The target is a CMP/dCMP-type deaminase domain-containing protein from Bacillota.

Target sequence: MVKPEINKRISKVDAYLNCAENFAYRSTCIKRKYGAVIVKDDAVISTGYNGSPRGFENCCDIGECPRIRKNMHQGEGYAICRAVHAEANALLNCSREQTIGADLYLAGVNPNDLSVHKAKPCPLCARMIIQAGIRKVYLRTGGGADCYEEIRAQDLEWYTREE

Starting minibinder sequence: DEELSEEELEELMEKMVDMYEEFDKKFGEGDNEVFKLVLKGLVYFEDGDQEEFLEMFHEFLELIAELESQ

Predicted structure:
């Protein structure tokens, strides 16, 4: 989590991404932990995290899934761990009217060392974020201040098609 | 009791999103109930929970048909 220097404050974006990271720690997934917060008018209106008890690495993490990868799981008793649970749960926990014009903050962490893992929406999730009327998505990319990507919702579809 | 392949399930999920986008264009206001069904469908699809996904898909089809008949 980003912490301030003495006698300084962190940015609003870093503060909301810290909130998303805190909700990621609620996840029971053993592969990846994801947290999400939705913010409108400087207020957190909803939160979510992935709730799968066991997980596999999923294609949503790499942003290359025009279709959800069919055979990513190892079949070794691991459930698929998906960022989609975090963002979908956040969207489910408030009304679509509330999400119009809101911003979405996503943070992912590796459960073994709590290092940052970038949570990238998959193509289907990107379409639903757009339909929710979300304005911007912020993705934590590193542990330091200002280590994030800011993406307009209209650009999400192109963003998810990158290798 | 028909088992669908992962590819067939993905095609249905994509169709659900396609149909929702067309529904939203026609009616000019996002119906929160329809939107929530699509979101729940996406979660079940991502979990590989075919039975629950198909249930959400059928509920979605019924709700769309009902709303379009008004």
């Amino acid at each position: 989590m980003v912490k301030p220097e003495i006698n300084k404050r962190i940015s609003k974006v870093d503060a909301y991404l810290n909130c998303a990271e805190n909700f990621a720690y609620r996840s029971t997934c053993i592969k990846r932990k994801y947290g999400a917060v939705i913010v409108k008018d400087d207020a957190v209106i909803s939160t979510g995290y992935n709730g799968s008890p066991r997980g596999f690495e999923n294609c949503c993490d790499i942003g290359e899934c025009p279709r959800i990868r069919k055979n990513m799981h190892q079949g070794e008793g691991y459930a698929i761990c998906r960022a989609v649970h975090a963002e979908a749960n956040a969207l489910l926990n408030c009304s679509r009217e509330q999400t119009i014009g809101a911003d979405l903050y996503l943070a992912g962490v590796n459960p073994n060392d709590l290092s940052v893992h970038k949570a990238k929406p998959c193509p289907l999730c990107a379409r639903m974020i757009i339909q929710a009327g979300i304005r911007k998505v912020y993705l934590r990319t590193g542990g330091g201040a200002d280590c994030y990507e800011e993406i307009r919702a209209q650009d999400l579809e192109w963003y998810t098609r990158e290798e | 009791d028909e088992e669908l392949s992962e590819e067939e399930l993905e095609e249905l999920m994509e169709k659900m999103v396609d149909m929702y986008e067309e529904f939203d264009k026609k009616f000019g206001e996002g119906d929160n109930e329809v939107f929530k069904l699509v979101l729940k469908g996406l979660v079940y699809f991502e979990d590989g929970d075919q039975e629950e996904f198909l249930e959400m898909f059928h509920e979605f089809l019924e709700l769309i048909a009902e709303l379009e008949s008004q």

All structures and outcomes described here are computational predictions, and none has been confirmed by experiment.

The first step is p.Asp31Ser, in a binder loop where the aspartate only grazes target Arg96. The mutation is predicted to be tolerated, with no real change, so the starting design remains the parent, the best design so far. Serine forms a hydrogen bond to Arg96, which apparently adds little.

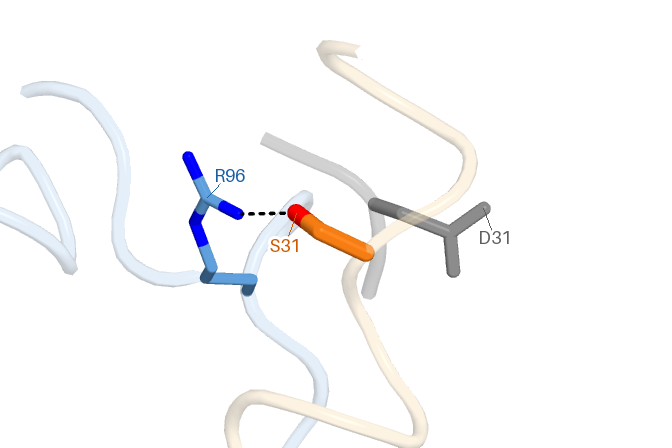
Close-up of p.Asp31Ser, with the old side chain in gray, the new one in orange and target Arg96 in blue. Dashes in these pictures mark polar contacts in a single prediction; a bond that most other predictions lack is treated as absent in the text.

In the binder's first helix, p.Glu21Pro replaces a glutamate that forms a salt bridge with target Arg127 and rests against target Gln131. This is predicted to be severely damaging. No reliable bound arrangement emerges, probably because proline both removes the charge and disrupts the helix's backbone hydrogen bonding.

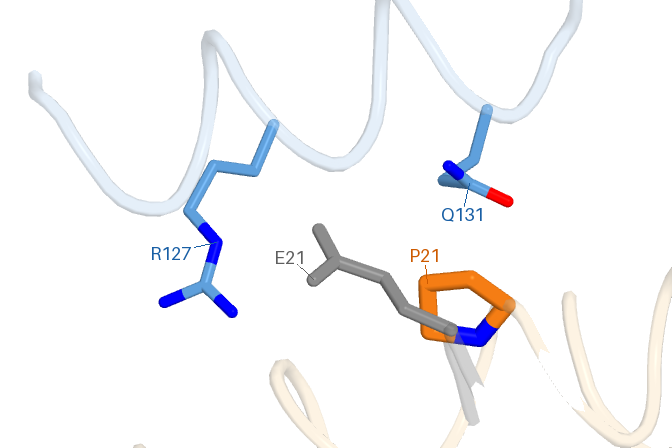
The p.Glu21Pro variant laid onto the parent's pose, with target Arg127 and Gln131.

One turn along, p.Asp24Gln changes an aspartate that is salt-bridged to target Arg96. The step is predicted to be advantageous and supplies the new parent. Glutamine only brushes target Arg96 and Gln131, but binder Val17 gains contact with target Leu124, and binder Tyr20 with target Met128. Better nonpolar packing along the helix may outweigh the lost ion pair.

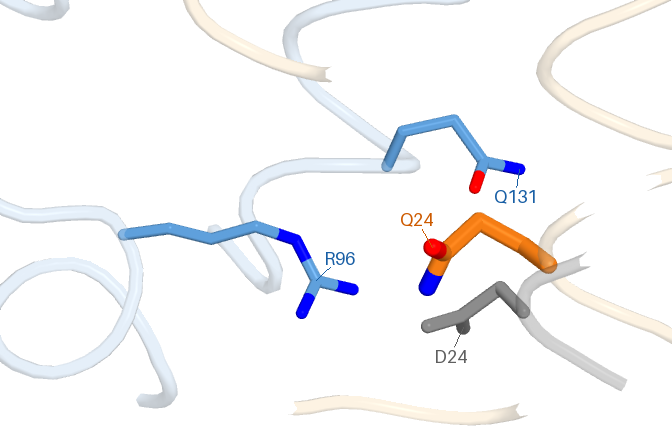
The p.Asp24Gln site beside target Arg96 and Gln131.

The pair p.Glu6Leu + p.Asp18Glu alters two acids in the first helix: Glu6 lies near the like charge of target Glu76, and Asp18 forms a salt bridge with target Arg127. Together they are predicted to be damaging. Leu6 finds no lasting partner, and Glu18 hardly meets Arg127. The lost bridge is a plausible cause, though neither mutation is tested alone.

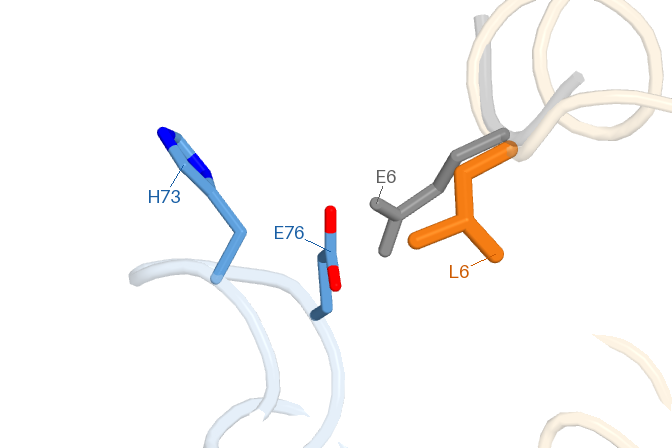
The p.Glu6Leu site with target His73 and Glu76.

With p.Glu21Asp, the binder shortens the side chain that pairs with target Arg127, leans on Gln131 and sits near the target's acidic Glu157. The prediction is strongly damaging. Aspartate keeps the salt bridge but loses the packing on Gln131. Binder Gln24 gains a hydrogen bond to that glutamine, while binder Tyr20 leaves target Met128. Charge alone seems insufficient at position 21, where glutamate's reach probably matters too.

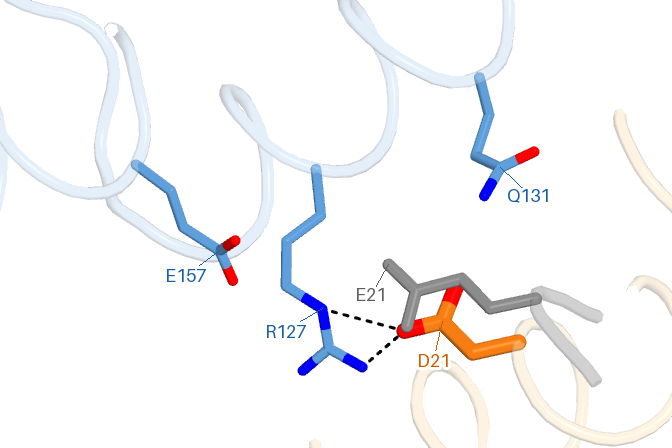
A view of p.Glu21Asp among target Arg127, Gln131 and Glu157.

Next, p.Val17Ala + p.Leu39Gln involves both the first and second helices. Val17 lies against target Leu124, Arg127 and Met128, and Leu39 against target Leu91, Leu92 and Met128. The combination is predicted to be severely damaging, and the complex cannot be modelled with confidence. Shrinking one hydrophobic side chain and making the other polar likely undermines the packing around Met128, although their shares cannot be separated.

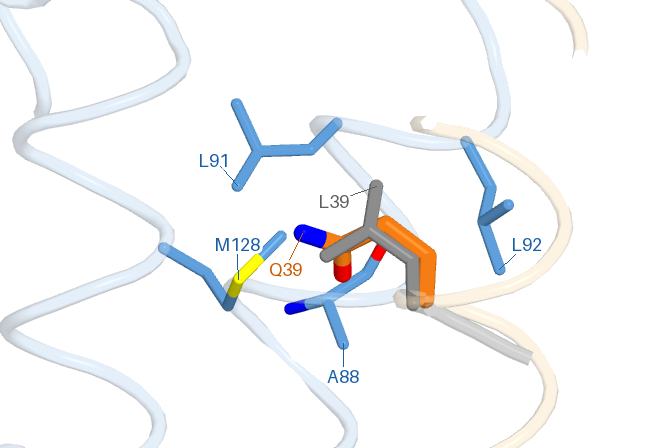
The p.Leu39Gln mutation, laid onto the parent's pose, with target Ala88, Leu91, Leu92 and Met128.

Early in the second helix, p.Asn32Asp replaces an asparagine that hydrogen-bonds to the backbone of target Arg96. It is predicted to be tolerated, and the parent stays as it is. The similarly shaped aspartate preserves the bond and adds contact with target Ser95, to no evident benefit.

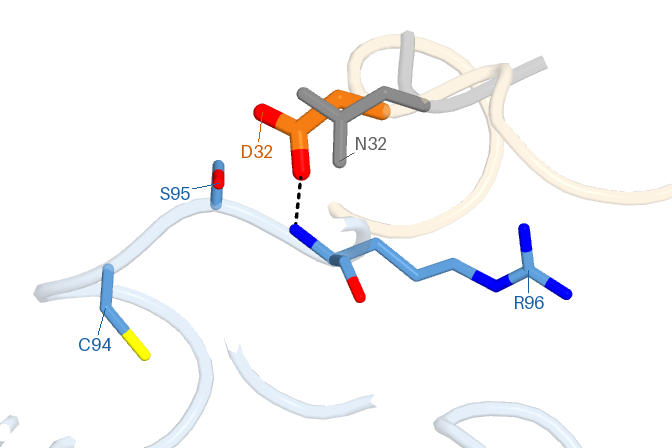
The p.Asn32Asp site alongside target Cys94, Ser95 and Arg96.

That mutation recurs in p.Asn32Asp + p.Val43Ile + p.Met56Lys. Asn32 bonds to the target's Arg96 backbone, Val43 in the second helix touches target His85, and Met56 in the third has no stable target contact. Predicted to be advantageous, all three are carried forward. Asp32 behaves as before, Ile43 reaches target Ala88 as well as His85, and Lys56 stays off the interface, while binder Tyr20 loses target Met128. Since Asp32 alone is neutral, fuller packing by isoleucine is a reasonable explanation, but Lys56 or the combination may contribute.

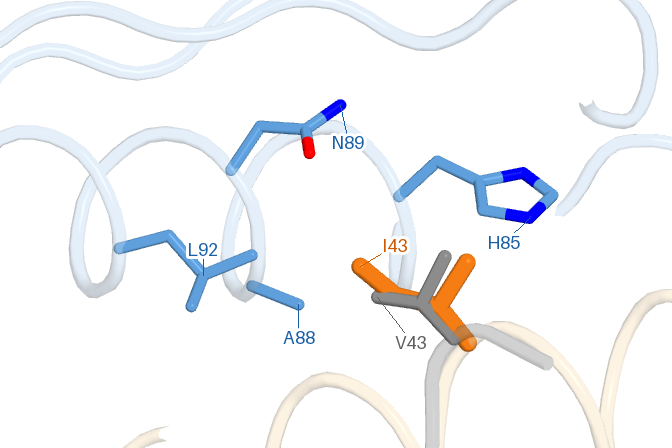
A view of p.Val43Ile with target His85, Ala88, Asn89 and Leu92.

Within the second helix, p.Leu42Val + p.Asp47Gln changes a leucine lying against target Val84, Leu124 and Cys125, and an aspartate that touches target Pro53 and hydrogen-bonds to His85. The predicted effect is damaging. Val42 contacts target Met128 instead, and Gln47 merely skims target Pro53 and Ile80. Among other shifts, binder Lys36 loses its hydrogen bond to the backbone of target Leu92. The lost polar contacts, the smaller side chain at 42, or both may be responsible.

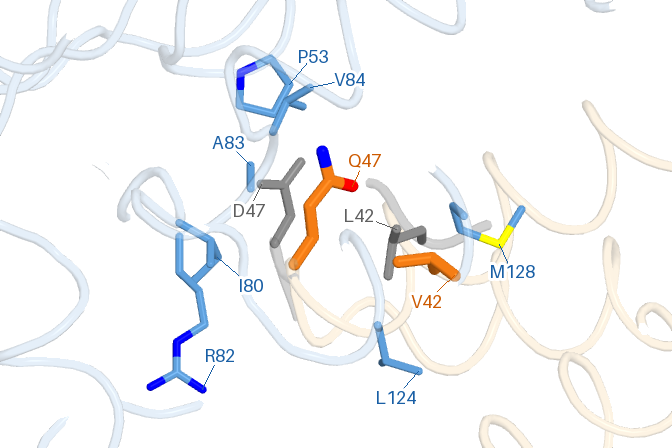
The p.Leu42Val + p.Asp47Gln sites with target residues including Pro53, Ile80, Val84, Leu124 and Met128.

In p.Val17Asp + p.Lys40Ile, the valine being replaced contacts target Leu124, Arg127 and Met128, and the second-helix lysine lies on target Leu92. This step is predicted to be highly damaging and yields no dependable complex. Stripping water from a carboxylate in a largely nonpolar site is costly, which makes Asp17 the likelier cause without clearing Ile40.

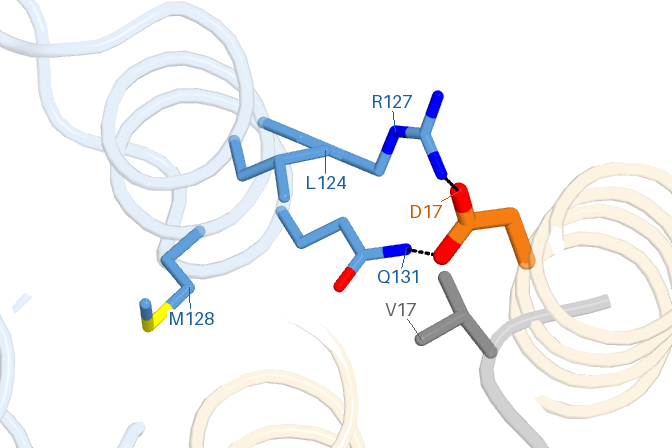
The p.Val17Asp site amid target Leu124, Arg127, Met128 and Gln131.

The loop mutation p.Glu29Ser removes a glutamate in marginal contact with target Arg96. It is predicted to be tolerated but brings no gain and is not kept. A backbone hydrogen bond to Arg96 appears, perhaps worth little because water can serve the same groups.

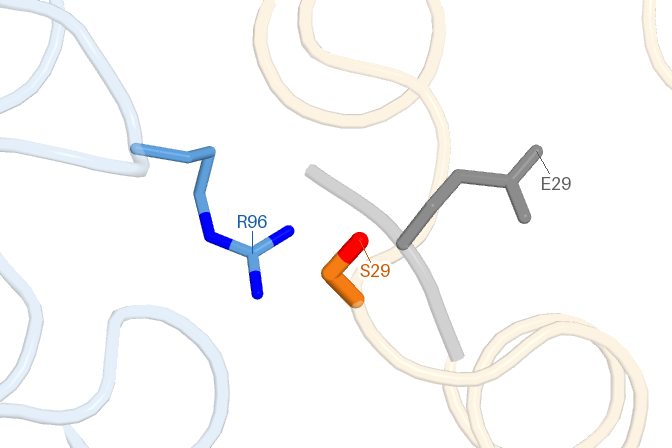
A view of p.Glu29Ser near target Arg96.

Back in the first helix, p.Val17Tyr + p.Glu21Leu replaces the valine seated on target Leu124, Arg127 and Met128 and the glutamate engaging Arg127 and Gln131. A severely damaging effect is predicted. Tyr17 retains only Arg127, and Leu21 only Gln131. Binder Asp18 also loses its salt bridge to Arg127, although binder Glu14 gains one. The bulky ring may fit poorly, and leucine cannot answer the arginine's charge, so either could contribute.

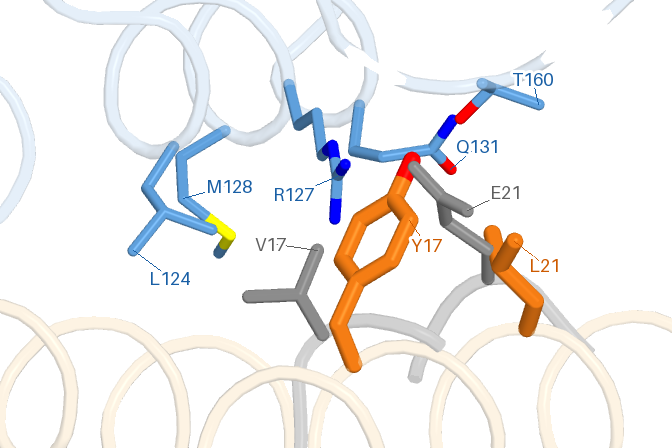
The p.Val17Tyr + p.Glu21Leu sites with target Leu124, Arg127, Met128 and Gln131.

The step p.Leu42Arg + p.Tyr44Phe acts on the second helix, where Leu42 meets target Val84, Leu124 and Cys125, and Tyr44 meets target Arg54. It is predicted to be strongly damaging. Phe44 keeps its partner and Arg42 lies against target Val84, Leu124 and Met128, but binder Val17 and Leu39 both lose Met128. A long, charged side chain probably disturbs this hydrophobic cluster, though a cost from the missing tyrosine hydroxyl cannot be excluded.

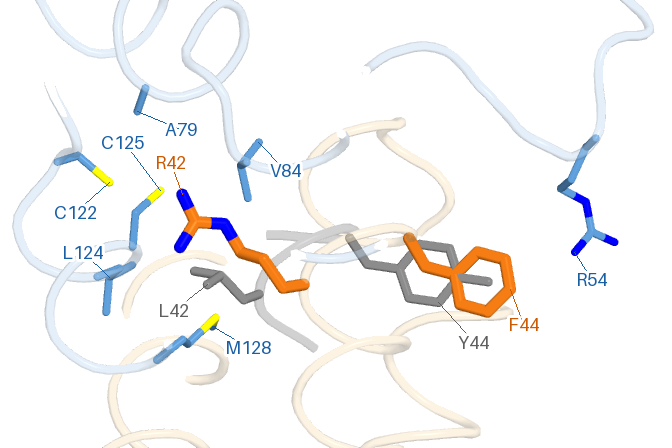
A view of p.Leu42Arg + p.Tyr44Phe with target residues including Arg54, Val84, Leu124, Cys125 and Met128.

In p.Phe27Arg + p.Leu42Ile, a first-helix phenylalanine without a steady target partner changes along with the leucine on target Val84, Leu124 and Cys125. The pair is predicted to be advantageous, and this variant becomes the parent. Arg27 makes no lasting contact, and Ile42 keeps only Leu124. Elsewhere, binder Glu14 trades target Leu124 for a salt bridge with Arg127, and binder Tyr20 trades its hydrogen bond to target Arg96 for packing on Met128. Binder Gln24 bonds to target Gln131, while binder Val17 leaves Met128. The benefit may come from this resettling of the first helix, but it cannot be assigned to either mutation.

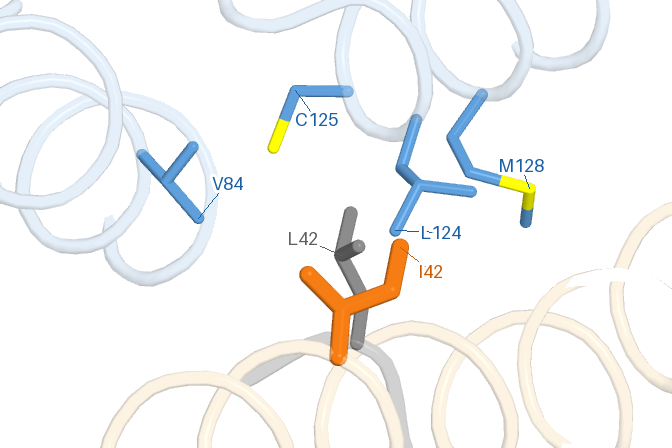
The p.Leu42Ile site with target Val84, Leu124, Cys125 and Met128.

On this parent, p.Asp31Ser again replaces the loop aspartate that grazes target Arg96. Here it is predicted to be damaging. Serine makes only glancing contact with Arg96, without its earlier hydrogen bond. The contacts do not explain the decline, but the mutation's effect evidently depends on its background.

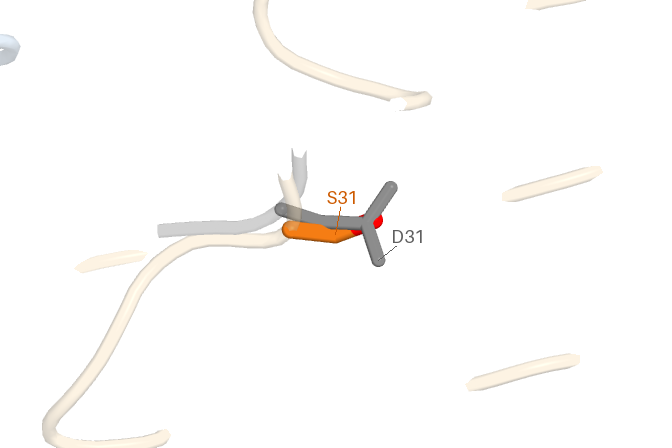
The p.Asp31Ser site, with no target residue close enough to be drawn.

The combination p.Glu29Ser + p.Glu52Arg changes glutamates in the loop and third helix, neither now in steady contact with the target. The predicted result is damaging. Ser29 lightly touches target Arg96 and Ile100, Arg52 finds no partner, and binder Tyr20 regains its hydrogen bond to Arg96. These contacts offer no clear reason for the loss.

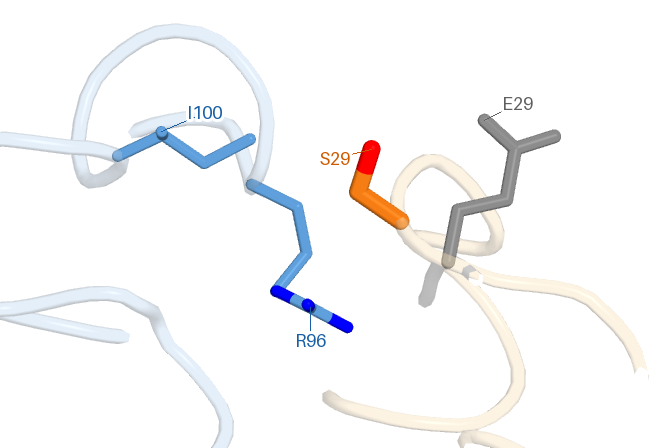
A view of p.Glu29Ser with target Arg96 and Ile100.

With p.Asp31Ser + p.Phe45Tyr + p.Glu52Arg, the changes fall on the loop aspartate brushing target Arg96, a second-helix phenylalanine on target Leu124, and the noncontacting third-helix glutamate. The set is predicted to be tolerated, leaving the parent in place. Each position's contacts stay much the same, and binder Gln24 gains a hydrogen bond to Arg96. Because Ser31 alone is damaging in this parent, one or both companions appear to compensate.

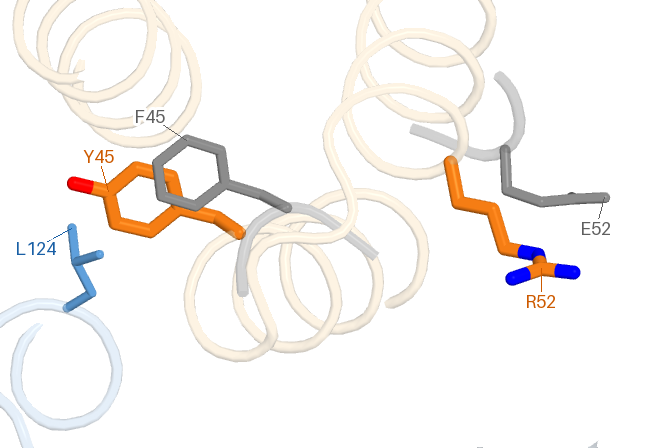
The p.Phe45Tyr and p.Glu52Arg sites with target Leu124.

The best design overall carries p.Asp24Gln + p.Phe27Arg + p.Asn32Asp + p.Leu42Ile + p.Val43Ile + p.Met56Lys. Together these are predicted to be highly advantageous relative to the start, with a confidently modelled interface.

Final sequence: DEELSEEELEELMEKMVDMYEEFQKKRGEGDDEVFKLVLKGIIYFEDGDQEEFLEKFHEFLELIAELESQ

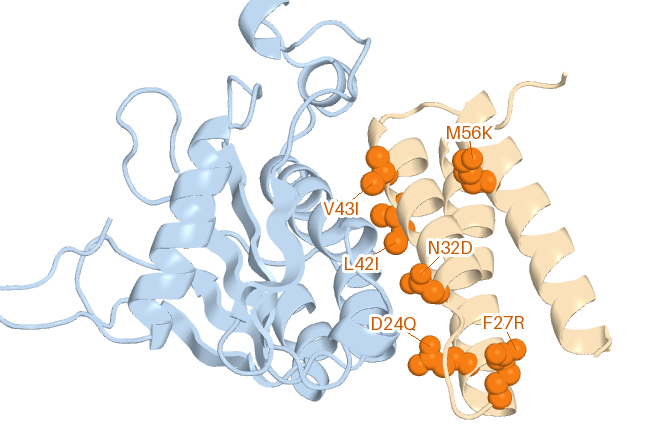
The whole final complex, with the target in pale blue, the binder in pale orange and the side chains that differ from the start as orange spheres.

The predictions favor a binder that lays two helices over the target's hydrophobic surface at Leu91, Leu92, Leu124 and Met128. On the binder, this means a compact nonpolar residue at 17, aromatic rings at 20, 35 and 45, and aliphatic side chains at 38, 39, 42 and 43. Isoleucine suits the last two, although each arrives with other mutations, and the case for positions 20, 35 and 38 rests on modelled contacts alone.

Around this core, the favored binder offers target Arg127 acids at 14, 18 and 21, with the clearest evidence for a full-length glutamate at 21. Glutamine is preferred to aspartate at binder position 24, beside target Gln131. Binder Asp32 engages target Arg96, binder Lys36 bonds to the target backbone at Leu92 and Cys94, and binder Asp47 pairs with target Arg67 and His85.

The predictions argue against proline or a shorter acid at 21 and, from combined mutations, against charge or a marked size change at 17, polarity at 39 and charge at 42. Serines at loop positions 29 and 31 bring no predicted gain, even when they add a hydrogen bond.